Substitutions in a nanobody against an Acidobacteriota recombinase domain-containing protein

The target was a recombinase domain-containing protein from Acidobacteriota, possibly just one domain of it: MSKRTERERQAIQGPVDTTQIQKRADSGWRMVAVEWEREVDAEAPVREEPPFGMRLEPETASLELNPNEWQALILMMDMTVQEGPYWTIAEELNRRGYRTRNGDPWTPISVFQMLPRLIELGPRIFATDEWKKRRQQLHHAGD

The starting binder was a nanobody of 113 residues, numbered sequentially along the chain: QVQLQESGGGLVQAGGSLRLSCAASGNISGNYYQGWYRQAPGKEREFVAAILRDGGTIYADSVKGRFTISRDNAKNTVYLQMNSLKPEDTAVYYCASGFSIYWGQGTQVTVSS

The two are predicted to dock like this:
């Protein structure tokens, strides 16, 4: 029998109630997203972050490629297509002085979290046939 | 295999211009990321500029506004136009293709004060 996915968005009106979350899970629901919001001063800096590898041009507020982050992405792509383990990739990034956007050392988890970004960037680097081959290498880690 | 040949380096006065060329030969199909790096004596090799498959360009902050990267796909050649040159631009400039590290032999750029 075929199944379909049902989604429900529920606003939380007060303190987070973990018992209600557990009752949902017991009823067969799986939590797939949590959204947080807060009020800030209208003059506070905008906290929207561009995708890793991009930055806002200070004078125009338009997106441009961030050279330092781009070099880290290229190294990650190179090592991932060569099937390097995530801990090795993190170690090499850190050894070369690359850091996450928050200034932290890279970890296997933070490298893994970059895979969707690498997949998005592949068509900008490789021709279509070559990218099909490289994309399979990028998702190999789950198998 | 891919072979890269840089040309266009030389000696130039500060404020002057040079145009570097990188001609690629061999099988470069499937990999269109191309770029320029440079290495000054006693320093690590640093990124200068790159051009992507879709034509997007990336510049190091130290050269943005002064250098322009471009590509002529019919000739398989990538250019680096360097304007308003400064003594700190003195280095060996290397052309690179792909992240799998095809490098040229390098071309010397010397900017006298």
């Amino acid at each position: 029998m075929s199944k379909r996915t049902e989604r429900e968005r529920q606003a939380i009106q007060g303190p987070v109630d973990t018992t209600q979350i557990q009752k949902r899970a017991d009823s067969g629901w799986r939590m797939v997203a949590v959204e947080w919001e807060r009020e800030v001063d209208a003059e506070a800096p905008v906290r929207e972050e561009p995708p890793f590898g991009m930055r806002l041009e200070p004078e125009t507020a338009s997106l441009e490629l961030n050279p330092n982050e781009w070099q880290a992405l290229i190294l990650m792509m190179d090592m991932t297509v060569q099937e390097g383990p995530y801990w090795t990739i993190a170690e090499e990034l850190n050894r070369r002085g690359y850091r996450t956007r928050n200034g932290d050392p890279w970890t296997p988890i933070s490298v893994f979290q970059m895979l969707p970004r690498l997949i998005e960037l592949g068509p900008r680097i490789f021709a279509t046939d070559e990218w099909k081959k490289r994309r399979q290498q990028l998702h190999h880690a789950g198998d | 295999q891919v072979q890269l040949q840089e040309s266009g380096g030389g000696l130039v006065q500060a404020g002057g211009s040079l145009r570097l060329s990188c001609a690629a030969s061999g099988n470069i199909s499937g990999n269109y990321y191309q770029g320029w790096y440079r290495q000054a004596p006693g320093k690590e090799r640093e990124f200068v500029a790159a051009i992507l498959r879709d034509g997007g360009t990336i510049y190091a902050d130290s050269v943005k506004g002064r250098f322009t990267i471009s590509r002529d796909n019919a000739k398989n050649t990538v250019y680096l136009q360097m304007n308003s040159l400064k003594p700190e631009d003195t280095a060996v400039y290397y052309c690179a293709s792909g992240f799998s590290i095809y490098w040229g032999q390098g071309t010397q750029v010397t900017v006298s004060s």

All the structures and binding outcomes here came from computational prediction, and none was measured.

The site had three parts. One target helix presented Pro67, Trp70, Gln71, Ile74, Met77 and Asp78, a largely nonpolar surface. Nearby, the target stretch from Pro123 to Ala127 offered backbone hydrogen bonds to CDR1 and CDR2, along with the positive charge of Arg124. Finally, target strands carried Leu65, which touched CDR2, and Arg55, Glu57 and Glu64, which formed salt bridges with framework Asp61 and Lys64. Each step was compared with the best design so far, the parent sequence.

The first step combined I58T and Y59R in CDR2, and predicted binding was about unchanged. Binder Ile58 had rested against target Leu65, Pro67 and Trp70, and the similarly sized threonine still reached Leu65 and Trp70. Position 59 only grazed target Pro67 with either side chain. Binder Tyr37 lost its hydrogen bond to target Gln71, and the parent sequence stayed.

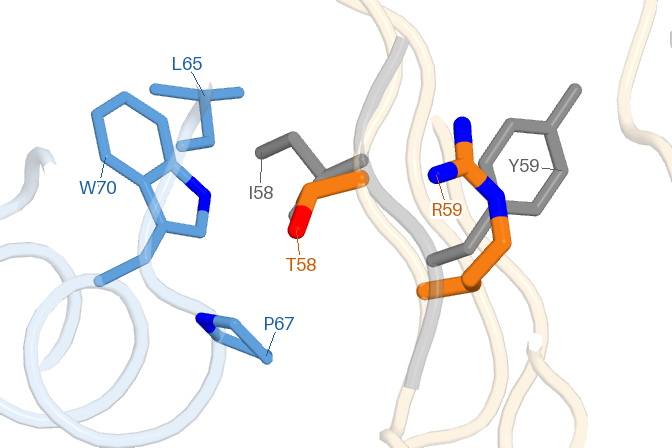
I58T and Y59R are shown near target Leu65, Pro67 and Trp70, with old side chains in gray, new ones in orange and target residues in blue. Only one of the repeated predictions is pictured each time, with dashes for its possible hydrogen bonds; the discussion ignores those that don't recur across predictions.

With Y33E, D54E and F99Y, the nanobody was predicted to bind far more weakly. Binder Tyr33 had covered target Trp70 and Ile74, Asp54 had formed a salt bridge with target Arg124, and Phe99 had lain against target Ile74, Met77, Asp78, Ile125 and Phe126. The variant could not be placed reliably, so its contacts were unknown. A charge and a hydroxyl may have suited those nonpolar surfaces poorly.

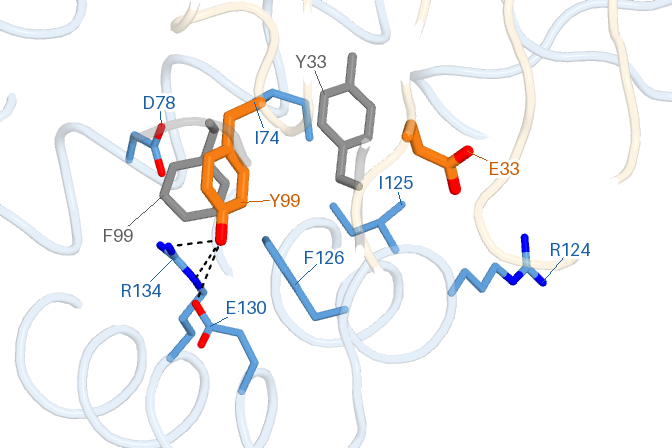
F99Y and Y33E are shown with target residues including Ile74, Asp78, Ile125 and Phe126.

Next came Y33G with Y59R, which ranked lower and also gave no dependable model. Since Y59R had been part of a neutral step, the likelier cause was glycine, which left no side chain to cover target Trp70 and Ile74.

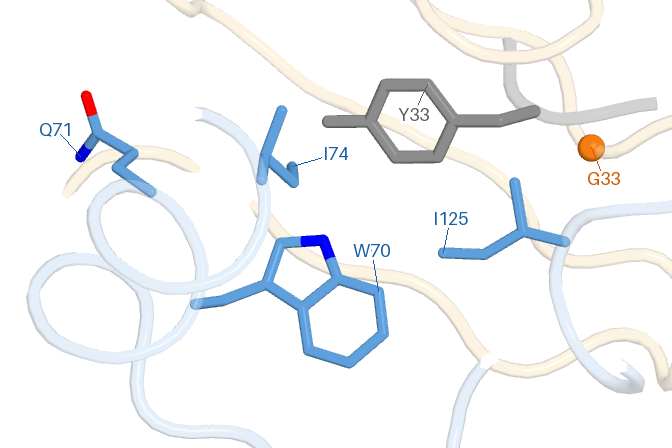
Y33G is shown beside target Trp70, Gln71, Ile74 and Ile125.

The pair I58W and F99I was predicted to diminish binding sharply, leaving the binding geometry uncertain. Tryptophan may have crowded the space by target Leu65, Pro67 and Trp70, while the shorter, branched isoleucine may not have spanned the surface that binder Phe99 had covered.

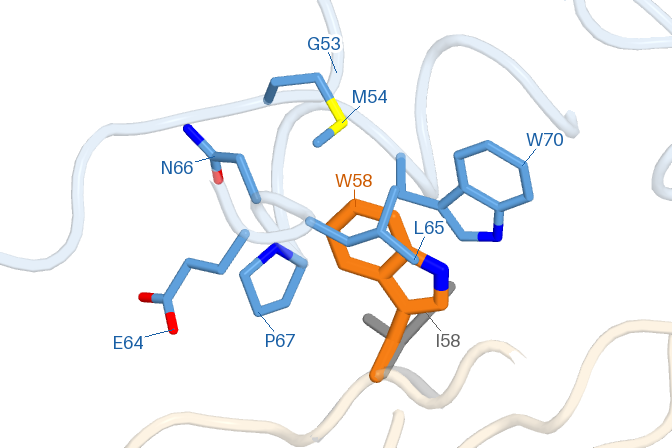
I58W, laid onto the earlier design's pose, is shown near target Leu65, Pro67 and Trp70.

Y33E together with D54K ranked far lower, with no trustworthy placement. Lysine replaced the negative partner of target Arg124 with a like charge, and glutamate replaced the ring against target Trp70. Either could have been costly.

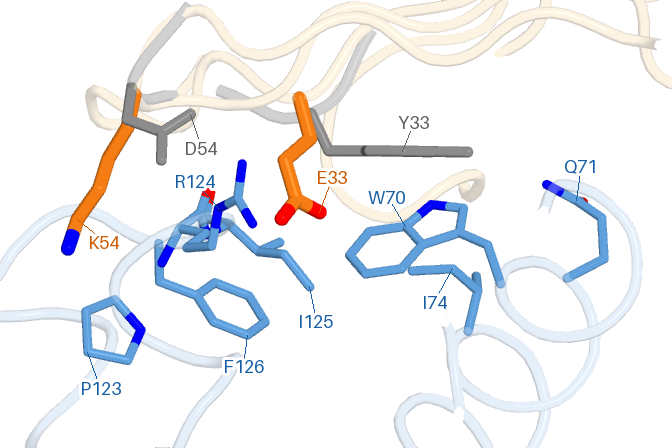
Y33E and D54K, laid onto the earlier design's pose, are shown with target Trp70, Ile74 and Arg124.

Three CDR2 substitutions, R53Y, D54Q and I58F, were predicted to weaken binding greatly. Binder Arg53 had run along target Arg124 to Ala127 and hydrogen bonded to the backbone of Pro123, a bond tyrosine might not reproduce. Glutamine removed the charge facing target Arg124, and phenylalanine added bulk at 58. No reliable complex emerged to separate these possibilities.

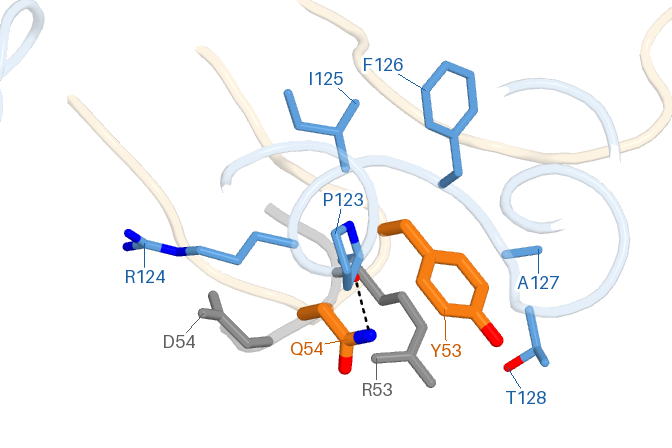
R53Y and D54Q are shown along target Pro123 to Thr128.

For G30Y, Y33I and I58Y, the ranking fell a long way, and again the model was uncertain. Binder Gly30 had made a backbone hydrogen bond with target Ala127, where a large ring might not fit. Isoleucine changed the shape facing target Trp70 and Ile74, and position 58 once more carried an aromatic ring.

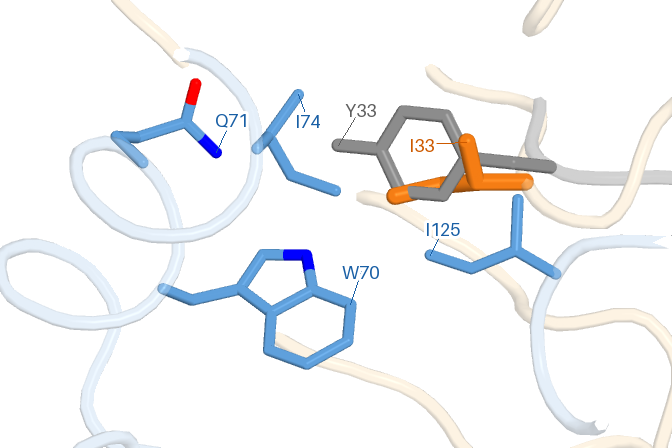
Y33I, laid onto the earlier design's pose, is shown beside target Trp70, Gln71, Ile74 and Ile125.

A variant carrying G30D, Y32F and D54G was predicted to bind much more weakly and could not be positioned with confidence. Binder Tyr32 had bonded to target Ile125 through its backbone and leaned on Ala127, both of which phenylalanine could in principle do. Losing the salt bridge to target Arg124, or replacing the flexible Gly30, seemed more plausible causes.

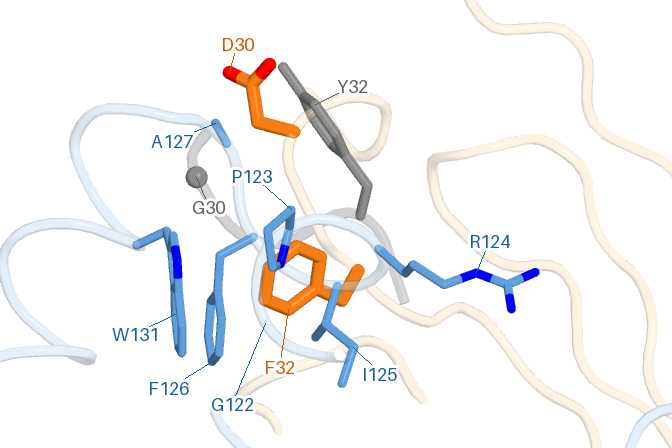
Y32F and G30D, laid onto the earlier design's pose, are shown near target Ile125, Phe126 and Ala127.

The combination of G30S, I58V and G98I was predicted to boost binding greatly, and it became the parent sequence. In CDR3, Gly98 had made no steady contact, whereas Ile98 packed against target Ile74, Met77, Ile125 and Phe126, and binder Phe99 now lay against target Phe126 and Arg134. Val58 kept target Leu65 and Pro67, Ser30 lost the bond to target Ala127, and binder Tyr33 gained a hydrogen bond to target Trp70. The new nonpolar packing was an appealing explanation, but no variant isolated it.

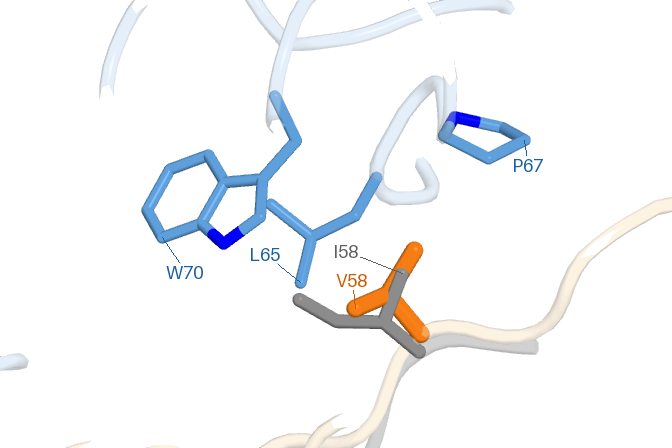
I58V is shown with target Leu65, Pro67 and Trp70.

On that background, D54Y and I101D ranked far lower, without a dependable structure. Binder Ile101 had had no steady hold on the target, so suspicion fell on losing the aspartate beside target Arg124, although a new charge in CDR3 could also have mattered.

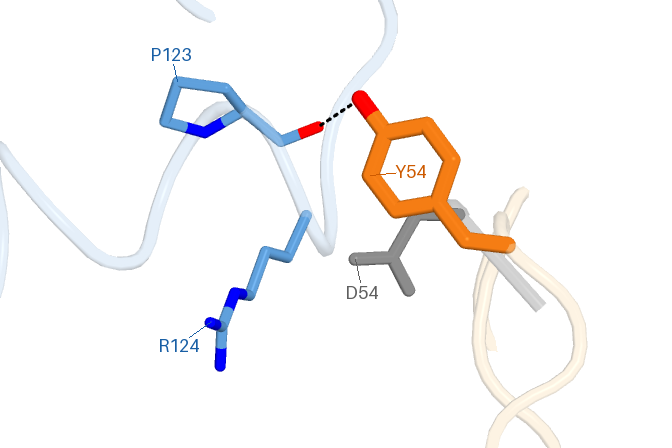
D54Y is shown next to target Pro123 and Arg124.

With Y33L, F99M and I101G, the design was predicted to bind more tightly, and all three were carried forward. Leu33 gave up tyrosine's hydrogen bonds but still packed against target Trp70 and Ile125. Flexible Met99 reached target Ile74, Met77, Asp78 and Phe126, while position 101 remained out of contact. Binder Phe47 and Ala50 also settled against target Trp70, and Tyr37 let go of target Gln71. Better nonpolar fit may have outweighed the lost hydrogen bonds.

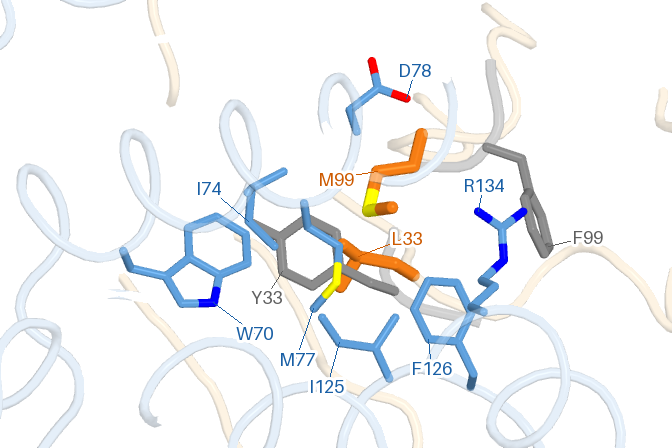
F99M and Y33L are shown with target residues including Trp70, Ile74, Met77, Ile125 and Phe126.

I28L and Q34R, both in CDR1, ranked higher and gave the next parent sequence. Neither position touched the target steadily, before or after. However, binder Ser30 gained a backbone bond to target Ala127 and packing on Glu130, and binder Asn31 met target Phe126, while Asp54 lost a backbone bond to target Arg124. Any benefit was presumably indirect, perhaps through loop shape.

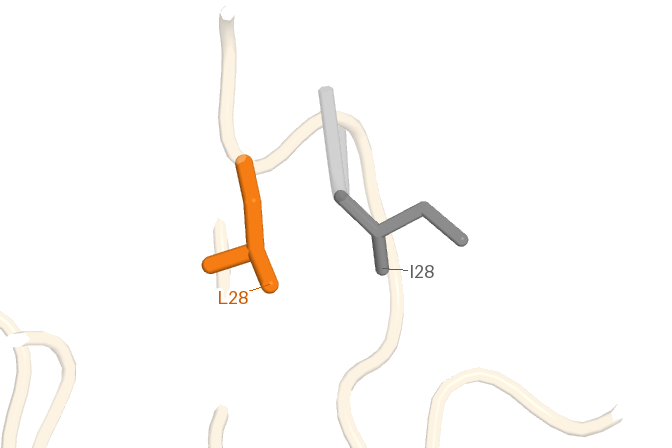
I28L is shown with no target residue close enough to be drawn.

Introducing S29D, N31R and Y32S left the ranking about level, so they were not kept. Position 29 stayed clear of the target, Arg31 lost asparagine's contact with target Phe126, and Ser32 lost tyrosine's contacts with target Ile125 and Ala127. Binder Ser30 also disengaged, while Leu52 gained packing on target Trp70.

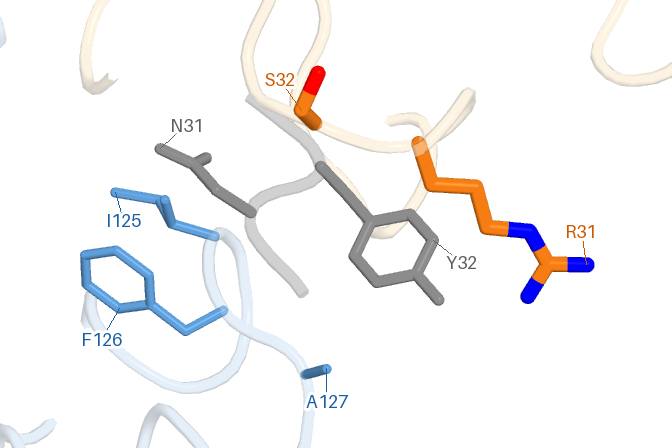
Y32S and N31R are shown near target Ile125, Phe126 and Ala127.

N31R and Y32S, this time with S100Q, made little difference to predicted binding. The same CDR1 contacts disappeared, and neither serine nor glutamine at binder position 100 engaged the target.

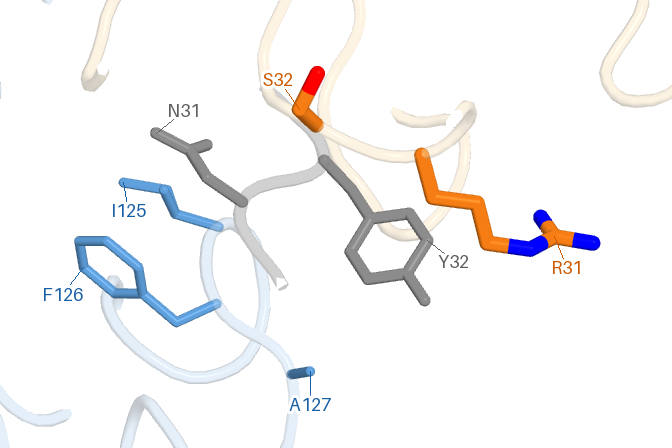
Y32S and N31R from this variant are shown with target Ile125, Phe126 and Ala127.

S29D with Y32S ranked alongside the parent sequence. Binder positions 30 to 32 lost their contacts even with Asn31 retained, while binder Arg53 gained a hydrogen bond to the backbone of target Ile125, which may have compensated.

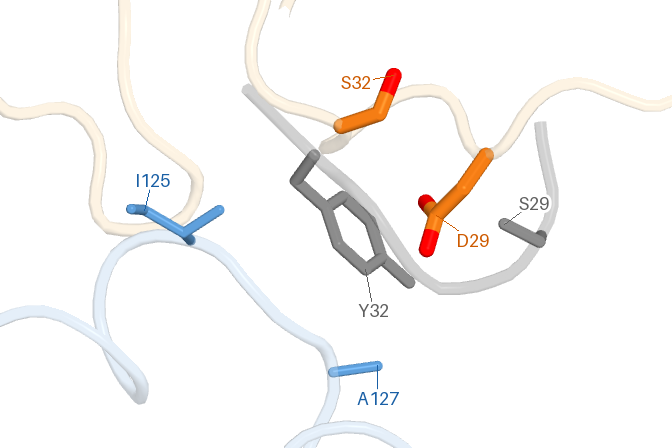
Y32S and S29D are shown near target Ile125 and Ala127.

N31R and Y32S on their own were predicted to bind about as well as the parent sequence, which remained in place. Again CDR1 released target Phe126, Ala127 and Glu130, and binder Leu52 met target Trp70. These CDR1 contacts therefore appeared dispensable.

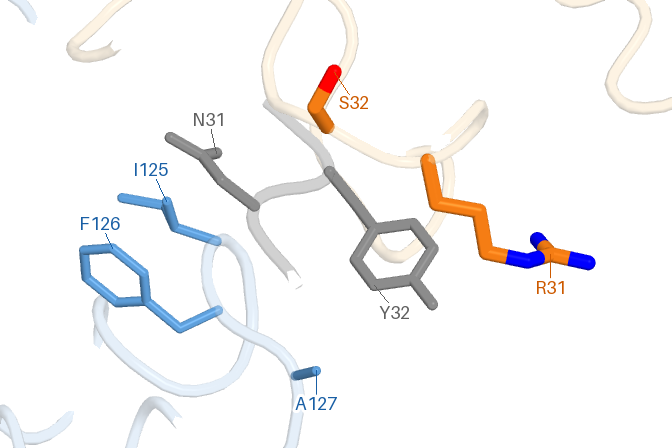
The Y32S and N31R pair is shown beside target Ile125, Phe126 and Ala127.

Y32S joined by R53W and M99L was predicted to diminish binding severely. Ser32 lost its contacts as before, but Trp53 kept arginine's backbone bond to target Arg124 and its packing on Ile125, Phe126 and Ala127. Leu99 kept methionine's partners except target Ile125. Because Y32S had been tolerated, the other two substitutions were the suspects, though the contacts did not explain so large a drop.

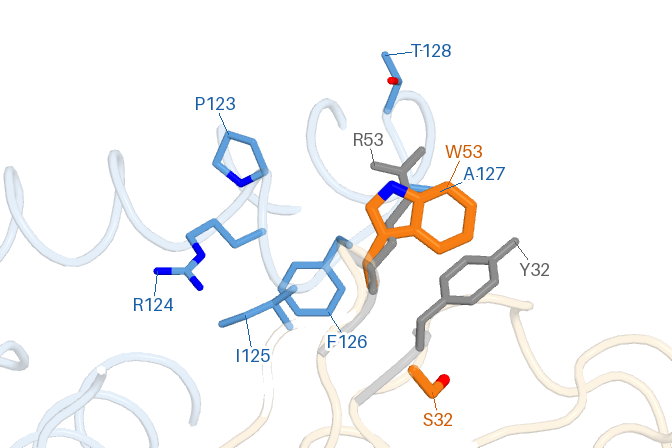
R53W and Y32S are shown along target Pro123 to Thr128.

The best design overall carried I28L, G30S, Y33L, Q34R, I58V, G98I, F99M and I101G, ranked far higher than the start, and had a confidently predicted interface: QVQLQESGGGLVQAGGSLRLSCAASGNLSSNYLRGWYRQAPGKEREFVAAILRDGGTVYADSVKGRFTISRDNAKNTVYLQMNSLKPEDTAVYYCASIMSGYWGQGTQVTVSS

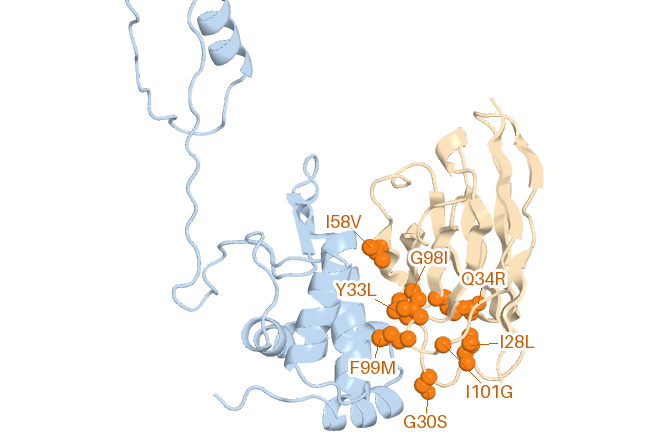
The whole final complex is shown with the target in pale blue, the binder in pale orange and the side chains that differ from the start as orange spheres.

For this target, the predictions favored nonpolar coverage of Trp70, Ile74, Met77, Ile125 and Phe126. Binder Leu33 and Met99 supplied it, with help from Phe47 and Ala50. Ile98 arrived with the largest gain but was not among the final design's steady contacts. Binder position 58 suited a small, branched side chain against target Leu65, Pro67 and Trp70. The predictions also favored keeping binder Arg53 along the target's Arg124 to Ala127 stretch and binder Asp54 paired with Arg124, while framework Asp61 and Lys64 retained their salt bridges to the target strands. Binder positions 29, 31, 32 and 100 were more forgiving.

The choices to avoid were aromatic rings at binder positions 53 and 58, glutamate, glycine or isoleucine at 33, tyrosine, isoleucine or leucine at 99, and replacing Asp54, where even glutamate appeared in a much lower-ranked variant. Every substitution was tested in company, so these were patterns across the predictions rather than effects established for single residues.